# Mutating a nanobody against a bacterial bAvd-like protein

The target is a bacterial bAvd-like domain-containing protein: MKKQELPIIQKTYDLIKWYVPILNRLPRHHRFQLGDRMVSELYGLLESLIAVRYQQQKVPQLKALNVRLDLLRYQTRLLLDFELVSIDRYRYASEQINGVGIDLGGWLKQQLTLGS

The starting nanobody, numbered sequentially along its chain, is: QVQLVESGGGLVQAGGSLRLSCAASGSDISDYDVGWYRQAPGKQRELVAVITPNGKTAYADSVEGRSTISSDNAKNTVYLQLSSLKPEDTAVYYCNALPVGPVYGYGNGYYWGQGTQVTVSS

The predicted pose of the binder on its target:
């Protein structure tokens, strides 16, 4: 029987598996500053999504997670601006981040509908 | 949401040029990362070029130096200029729009056009 997991958590887990090795291989002068920040942000994103499952009041954390995703989008653009990733890696990362964002928006909408 | 229509494809001889257009409606194209992709028969779709909302462009190696992606925000249109065309550039070309900001309550934030055929004869 396949394990059941929230799609947003699975997408974030898969993004980490793909993105972290790439970030860990950045040139040294970018790895310590930008790469490490992004790795920390990615792990923090997964941790926060898991924590939301256990909170009674989910809306404030879901809104905060949108801000964190937007930070990750900007960090991903910096990789392109600094020519640290290929066009394919840039676009794939952006697509995966937006996929998480779509699921986050759906979750937030569901919670807002339940709590009038 | 945004709707995308590609145009400008056709039959062209090797060494020729074409300008492909991706006209957007329903939303401002400047709110999106826009990519041009192509897919030859029997092959996987490949990314050709991208333009970001702040005007950064990037290209696949296969078209580097032979292509230019640009936007005209007043016409809500993104262009791909292809030059020095080769038979291996024959493909259906698609544009794709990917939102770049926070997306609240969307079901789908990412859109494709129907494609335009480019055929390069030798």
């Amino acid at each position: 029987m396949k394990k059941q997991e929230l799609p947003i958590i699975q997408k974030t887990y898969d993004l980490i598996k793909w993105y972290v090795p790439i970030l860990n291989r950045l040139p040294r002068h970018h790895r310590f500053q930008l790469g490490d920040r992004m790795v920390s942000e990615l792990y923090g994103l997964l941790e926060s999504l898991i924590a939301v499952r256990y909170q009674q009041q989910k809306v404030p954390q879901l809104k905060a997670l949108n801000v964190r995703l937007d930070l990750l989008r900007y960090q991903t653009r910096l990789l392109l601006d600094f020519e640290l990733v290929s066009i394919d890696r840039y676009r794939y990362a952006s697509e995966q981040i937006n996929g998480v964002g779509i699921d986050l928006g759906g979750w937030l909408k569901q919670q807002l509908t339940l709590g009038s | 949401q945004v709707q995308l229509v590609e145009s400008g494809g056709g039959l062209v001889q090797a060494g020729g040029s074409l300008r492909l257009s991706c006209a957007a409606s329903g939303s401002d194209i400047s709110d999106y990362d826009v990519g041009w992709y192509r897919q030859a028969p029997g092959k996987q779709r490949e990314l050709v070029a991208v333009i970001t909302p702040n005007g950064k462009t990037a290209y696949a190696d296969s078209v580097e130096g032979r292509s230019t992606i640009s936007s005209d925000n007043a016409k809500n249109t993104v262009y791909l200029q292809l030059s020095s065309l080769k038979p291996e550039d024959t493909a259906v070309y698609y544009c794709n729009a990917l939102p770049v900001g926070p997306v609240y309550g969307y079901g789908n934030g990412y859109y494709w056009g129907q494609g335009t055929q480019v055929t390069v004869s030798s």

All structures and binding outcomes here are computed, not measured.

Step 1. D33→W, A97→G and P99→V sharply reduce predicted binding. In the parent sequence, initially the starting nanobody, D33 lies against target Y90 and hydrogen-bonds to it, while the P99 backbone bonds to target N98. The mutant cannot be placed reliably, so its contacts are unknown. Bulky tryptophan may be a poor substitute for the small, polar aspartate.

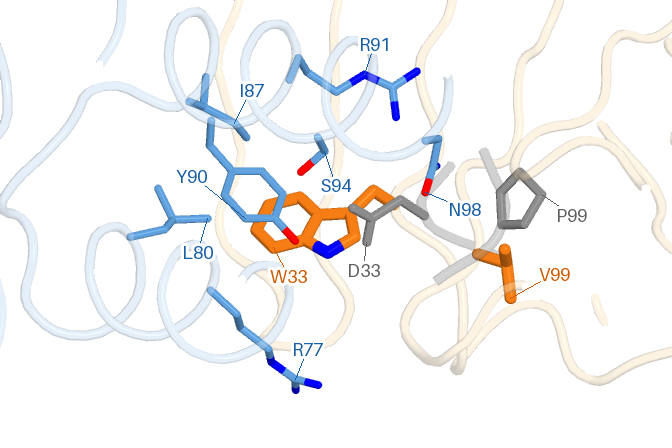
D33→W and P99→V near target Y90, R91 and N98, with old side chains gray, new ones orange and target residues blue. Here and below, any dashes link polar atoms that lie close in one sampled model; only those that persist from model to model count as bonds in the text.

Step 2. D33→T, P102→F and Y104→S give a large predicted loss, again without a dependable structure. Besides altering the partner of target Y90, they replace two CDR3 side chains that rested on target D70 and L108. Any of the three could be responsible.

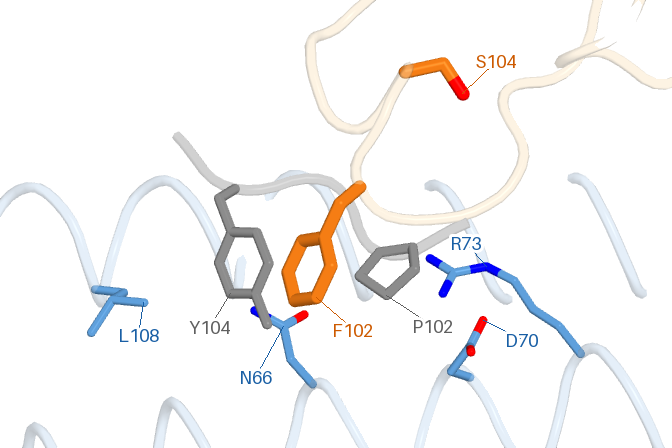
P102→F and Y104→S overlaid on the parent's pose, near target D70 and L108.

Step 3. With N54→G and Y110→N, predicted binding is improved. Y110 leaned on target E95, whereas asparagine hydrogen-bonds to it, and framework Y37 loses its own bond there. A compact amide plausibly suits the carboxylate better than a ring does. G54 gives up only a marginal contact with target D81. This mutant becomes the parent sequence.

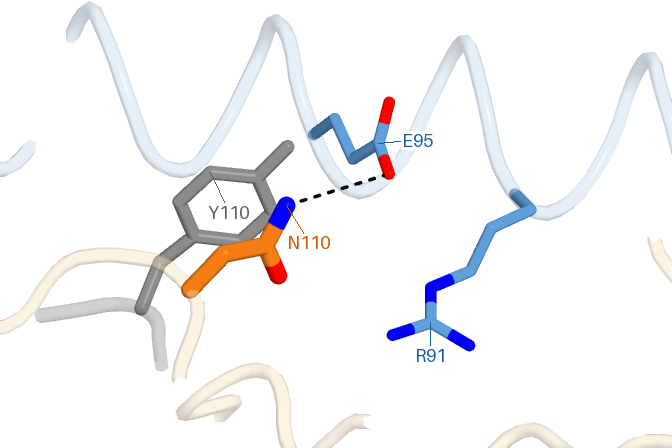
Y110→N beside target R91 and E95.

Step 4. V103→I, Y104→P and G109→S raise predicted affinity, and all are carried forward. The longer I103 keeps valine's contacts with target G101 and I102 and also reaches target N98, where S109 adds a hydrogen bond involving the backbone. Elsewhere, D33 gains a salt bridge to target R91 and Y37 regains its bond to target E95. These gains apparently outweigh Y104's lost contacts with target N66 and L108, and V100's with target R77.

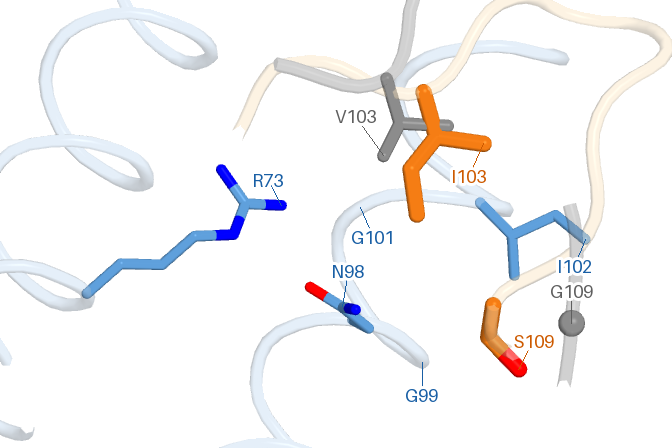
V103→I and G109→S near target N98, G101 and I102.

Step 5. The mutant with G35→Q, P102→S and N108→W is predicted to bind much more weakly. N108 only grazed target I102, but tryptophan spreads across the helices carrying target N66 and N98. Q35 meets target R91, and S102 bonds to target D70. However, the nanobody repositions, losing the D33 salt bridge and L47's contact with target I87. The new contacts may come at the expense of the overall fit.

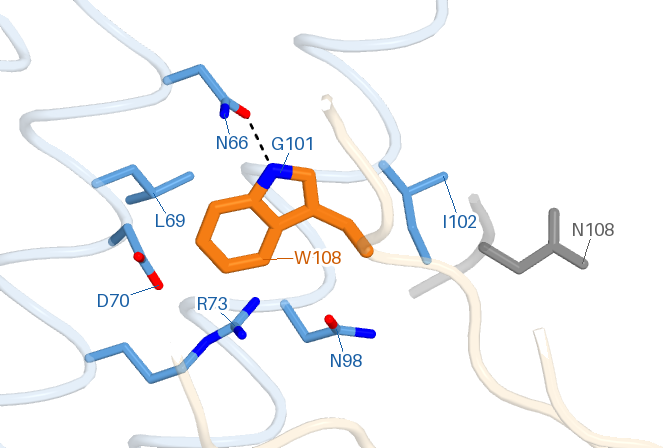
N108→W among target N66, D70, N98 and I102, with the parent overlaid on the mutant's pose.

Step 6. After D33→A, G105→L and Y106→W, predicted affinity is far lower, and no trustworthy complex emerges. Alanine cannot reproduce aspartate's side-chain bonding to target Y90 and R91. The other two mutations add bulk where the loop skimmed target G105, G106 and K109, so crowding is also possible.

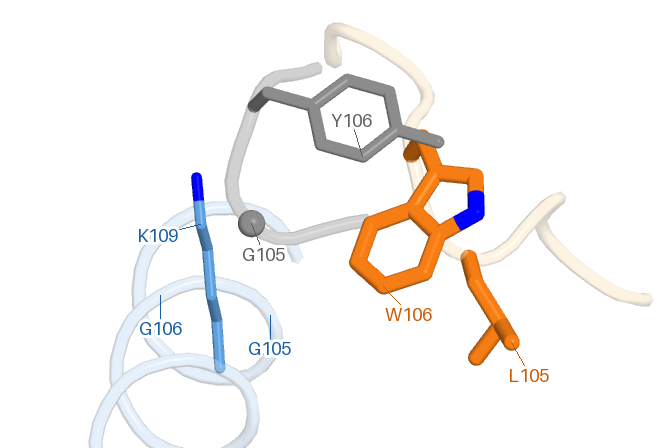
G105→L and Y106→W overlaid on the parent's pose, near target G105, G106 and K109.

Step 7. K56→H, A58→I and G101→K bring a steep predicted loss and leave the binding arrangement unresolved. K56 lay along target L80 and formed a salt bridge with target E83, a double role that shorter, mostly neutral histidine would struggle to fill. Binder G101 made a backbone bond to target R73, where a lysine could be repelled.

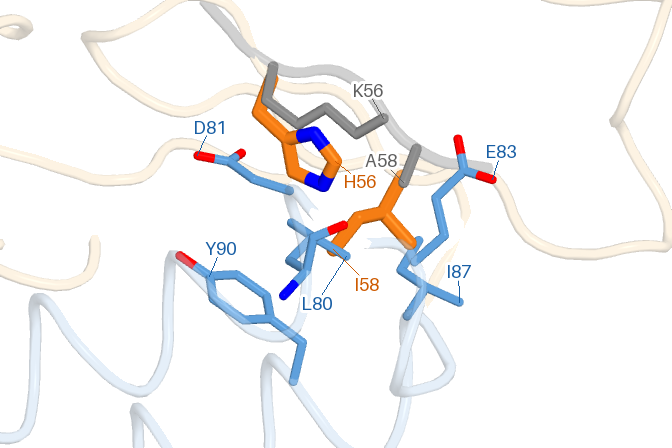
K56→H and A58→I overlaid on the parent's pose, near target L80, E83 and I87.

Step 8. Predicted binding is greatly reduced by V50→F, P99→K and V100→P. V50 made a hydrophobic contact with target I87, where phenylalanine may not fit. The other mutations reshape the stretch whose backbone bonds to target N98. Without a credible model of the complex, these explanations remain tentative.

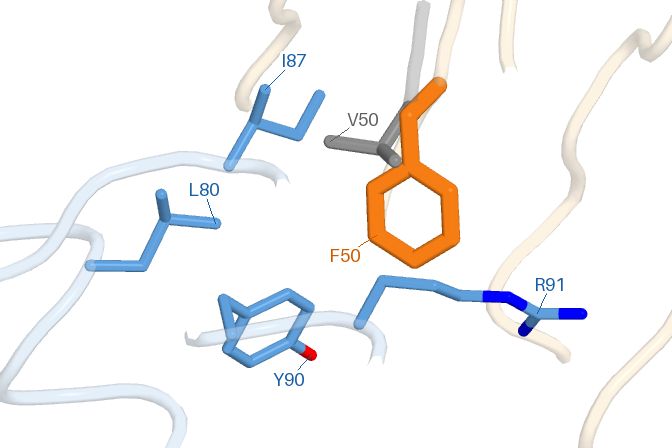
V50→F near target L80, I87 and Y90.

Step 9. T52→Y, G101→T and P102→Y yield a much lower predicted affinity and an uncertain placement. A large ring replaces the threonine that sat against target Y90. Removing the glycine–proline pair may also disturb a turn that presents the binder's backbone to target R73.

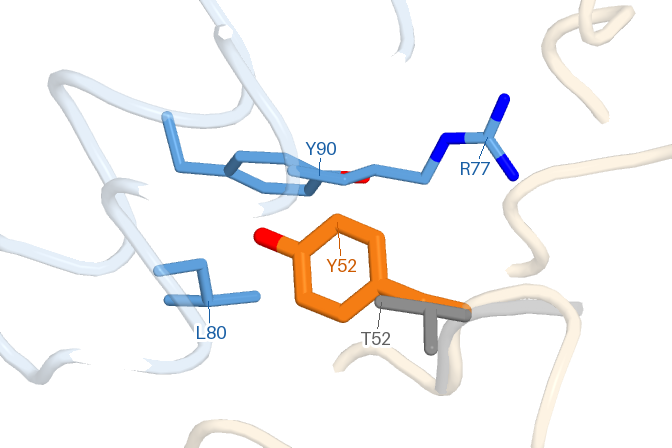
T52→Y overlaid on the parent's pose, near target R77, L80 and Y90.

Step 10. With V34→I, N96→I and P102→Y, the nanobody is predicted to bind far more weakly, and its position cannot be established. N96 hydrogen-bonded to target R91, which isoleucine's side chain cannot do. P102, which rested on target N66, is also replaced again, so the cause is ambiguous.

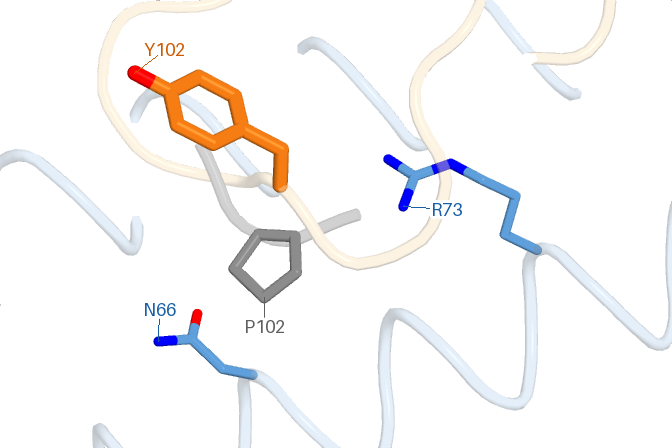
P102→Y near target N66 and R73.

Step 11. Y106→F and N108→V cause a large predicted loss. Tyrosine only brushed target K109, while phenylalanine settles against target N66, L104, G105 and L108. V108 stays peripheral. Meanwhile D33 loses its bonds to target R91, and Y37 its bond to target E95. The added hydrophobic contact evidently does not compensate, though the contacts alone may not explain so large a drop.

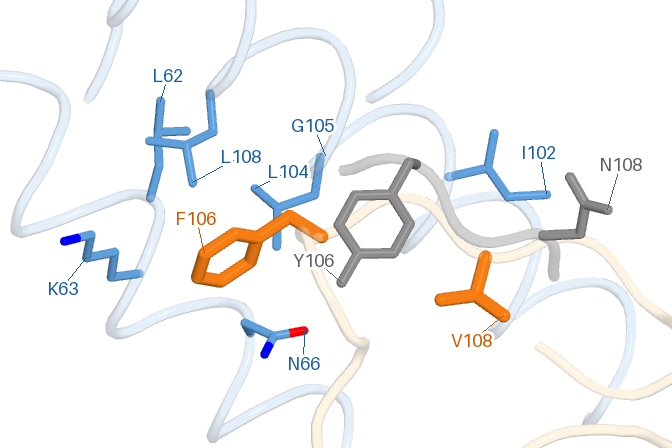
Y106→F and N108→V near target N66, I102, L104 and L108, with the parent overlaid on the mutant's pose.

Step 12. P53→V, P99→L and V100→S produce a predicted gain, making this the new parent sequence. V100 hardly reached target R77, but serine's hydroxyl hydrogen-bonds to it. L99 preserves the backbone bond to target N98, so proline is not required for that, and position 53 remains marginal. Binder G105 now bonds backbone to backbone with target G105 and G106, suggesting a better-seated loop. The D33–R91 and Y37–E95 bonds to the target disappear here too, so neither seems essential.

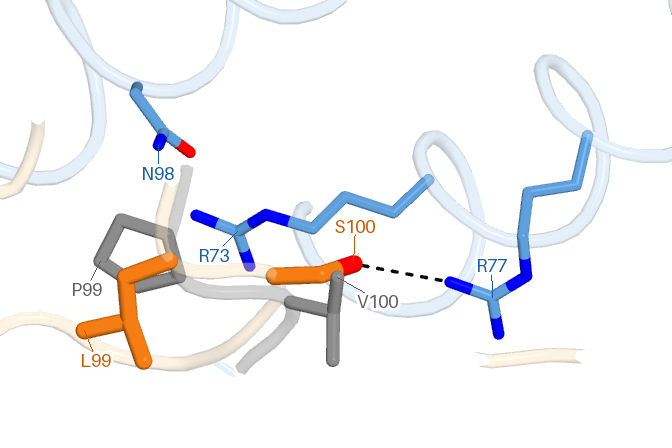
V100→S and P99→L near target R73, R77 and N98.

Step 13. D28→S, V34→I and T57→G lower predicted affinity substantially. None of these positions holds a lasting contact with the target before or after, so direct interactions do not explain it. K56 slips off target L80 and I103 off target I102, hinting at an indirect effect on loop shape.

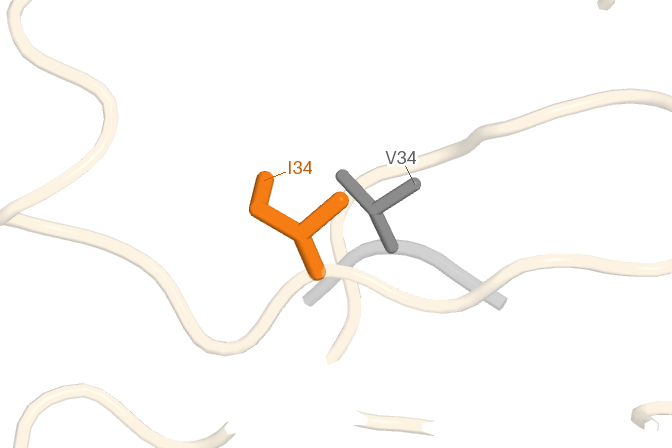
V34→I, with no target residue close enough to be drawn.

Step 14. For D33→T, T52→S and S100→L, predicted binding is strongly reduced, with no convincing complex. D33 and T52 both met target Y90, and leucine lacks the hydroxyl that bonded to target R77. Two polar attachment points may therefore be weakened at once.

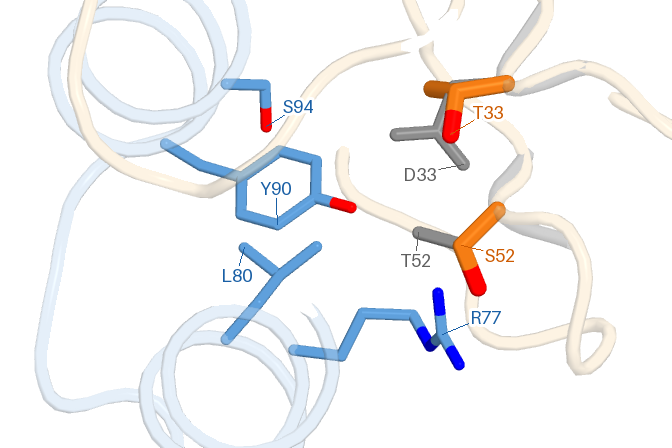
D33→T and T52→S overlaid on the parent's pose, near target R77 and Y90.

Step 15. The combination of Y59→L, G101→P and I103→T is predicted to bind much more weakly. P101 presses against target R73, Y74 and R77 in place of glycine's backbone bond. T103 leaves the patch at target G101 and I102 to hydrogen-bond with target D70 and R73, while L59 is clear of the target. The nanobody moves, pulling L47 off target I87 and R91, and T52 off target Y90. The new polar bonds seem a poor trade for that packing.

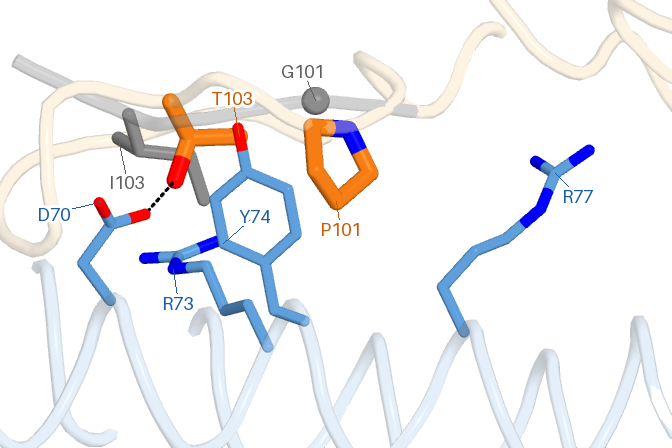
I103→T and G101→P near target D70, R73, Y74 and R77, with the parent overlaid on the mutant's pose.

Step 16. G105→S, Y106→R and N110→S reduce predicted binding, though less drastically. S105 touches target K109 instead of bonding to the target's backbone. R106 abandons tyrosine's contacts with target I102, D103 and G106. The shorter S110 loses the hydrogen bond that N110 makes to target R91 in this parent, and S109 loses its bond to target N98.

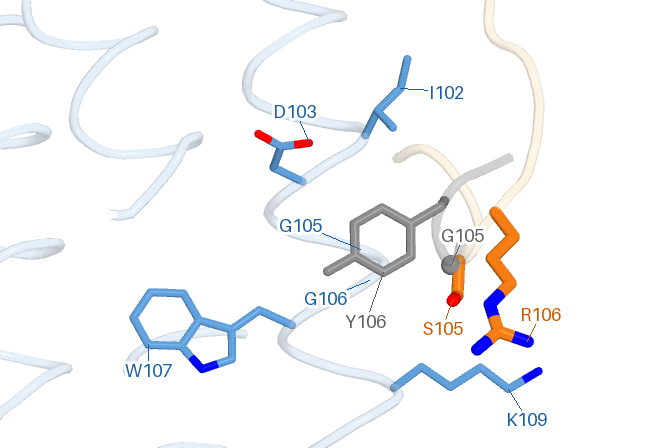
G105→S and Y106→R near target I102, D103, G106 and K109.

Step 17. V34→I and Y106→G leave predicted binding essentially unchanged, and the parent sequence is retained. Position 34 stays away from the target. Glycine gives up the tyrosine's contacts, and the hydrogen bonds from binder G105 and S109 also vanish. These interactions thus appear dispensable, and V34→I looks an unlikely sole cause of the earlier losses.

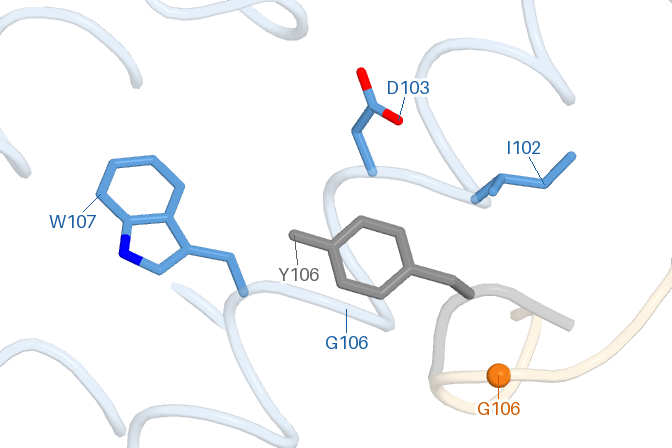
Y106→G near target I102, D103 and G106.

Step 18. With V53→W, G54→R and Y106→R, predicted affinity falls a long way. W53 extends from a slight contact with target R77 to lie against it and target Y74. R54 finds no partner, R106 keeps only target G106, and N110 loses its bond to target R91. Since Y106 seems expendable, added bulk or positive charge near the target's arginines is a plausible cause.

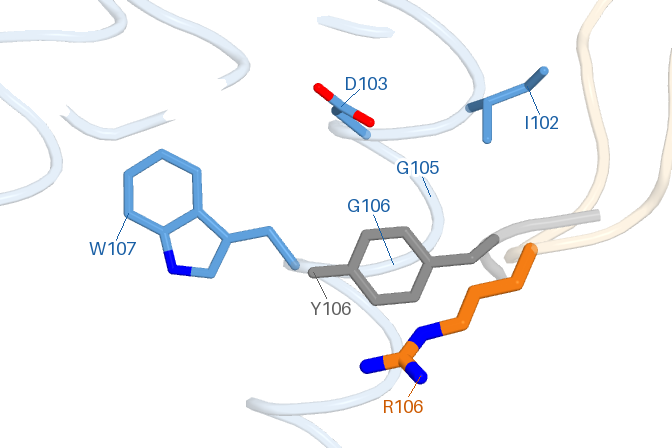
Y106→R near target I102, D103 and G106.

The best design comes from step 12 and is predicted to bind far more tightly than the starting nanobody, with a confidently modelled interface: QVQLVESGGGLVQAGGSLRLSCAASGSDISDYDVGWYRQAPGKQRELVAVITVGGKTAYADSVEGRSTISSDNAKNTVYLQLSSLKPEDTAVYYCNALLSGPIPGYGNSNYWGQGTQVTVSS

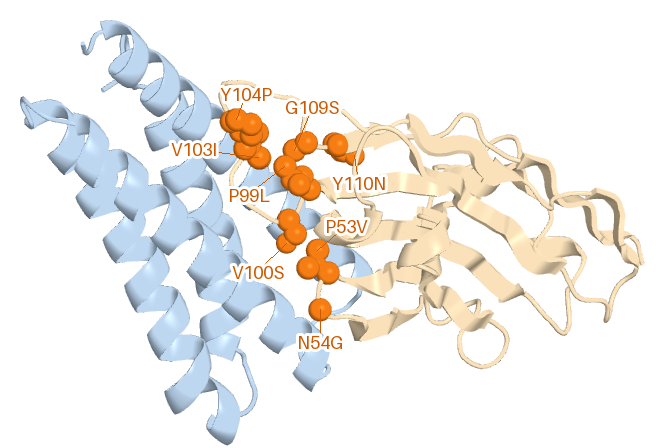
The final complex, with the target pale blue, the binder pale orange and side chains that differ from the start as orange spheres.

Against this helical face, the predictions favor compact hydrophobic side chains at binder L47 and V50 against target I87, L98 along target R91, S94 and E95, and I103 over target G101 and I102. They favor small polar residues at D33 and T52 beside target Y90, N96 and N110 at target R91, and S100 at target R77. K56 supplies both a long aliphatic stem for target L80 and a positive charge for target E83. The backbones of binder L99 and G101 bond to target N98 and R73.

The predictions argue against replacing binder D33, G101 or P102, since every mutant that does so shows a large loss, although each also carries other mutations. They also disfavor large rings at positions 50, 52, 53 and 108, and extra contacts that displace the nanobody. Binder Y106 and the bonds from G105 and S109 appear to matter less. No mutation is tested alone, so these preferences are inferences from combinations.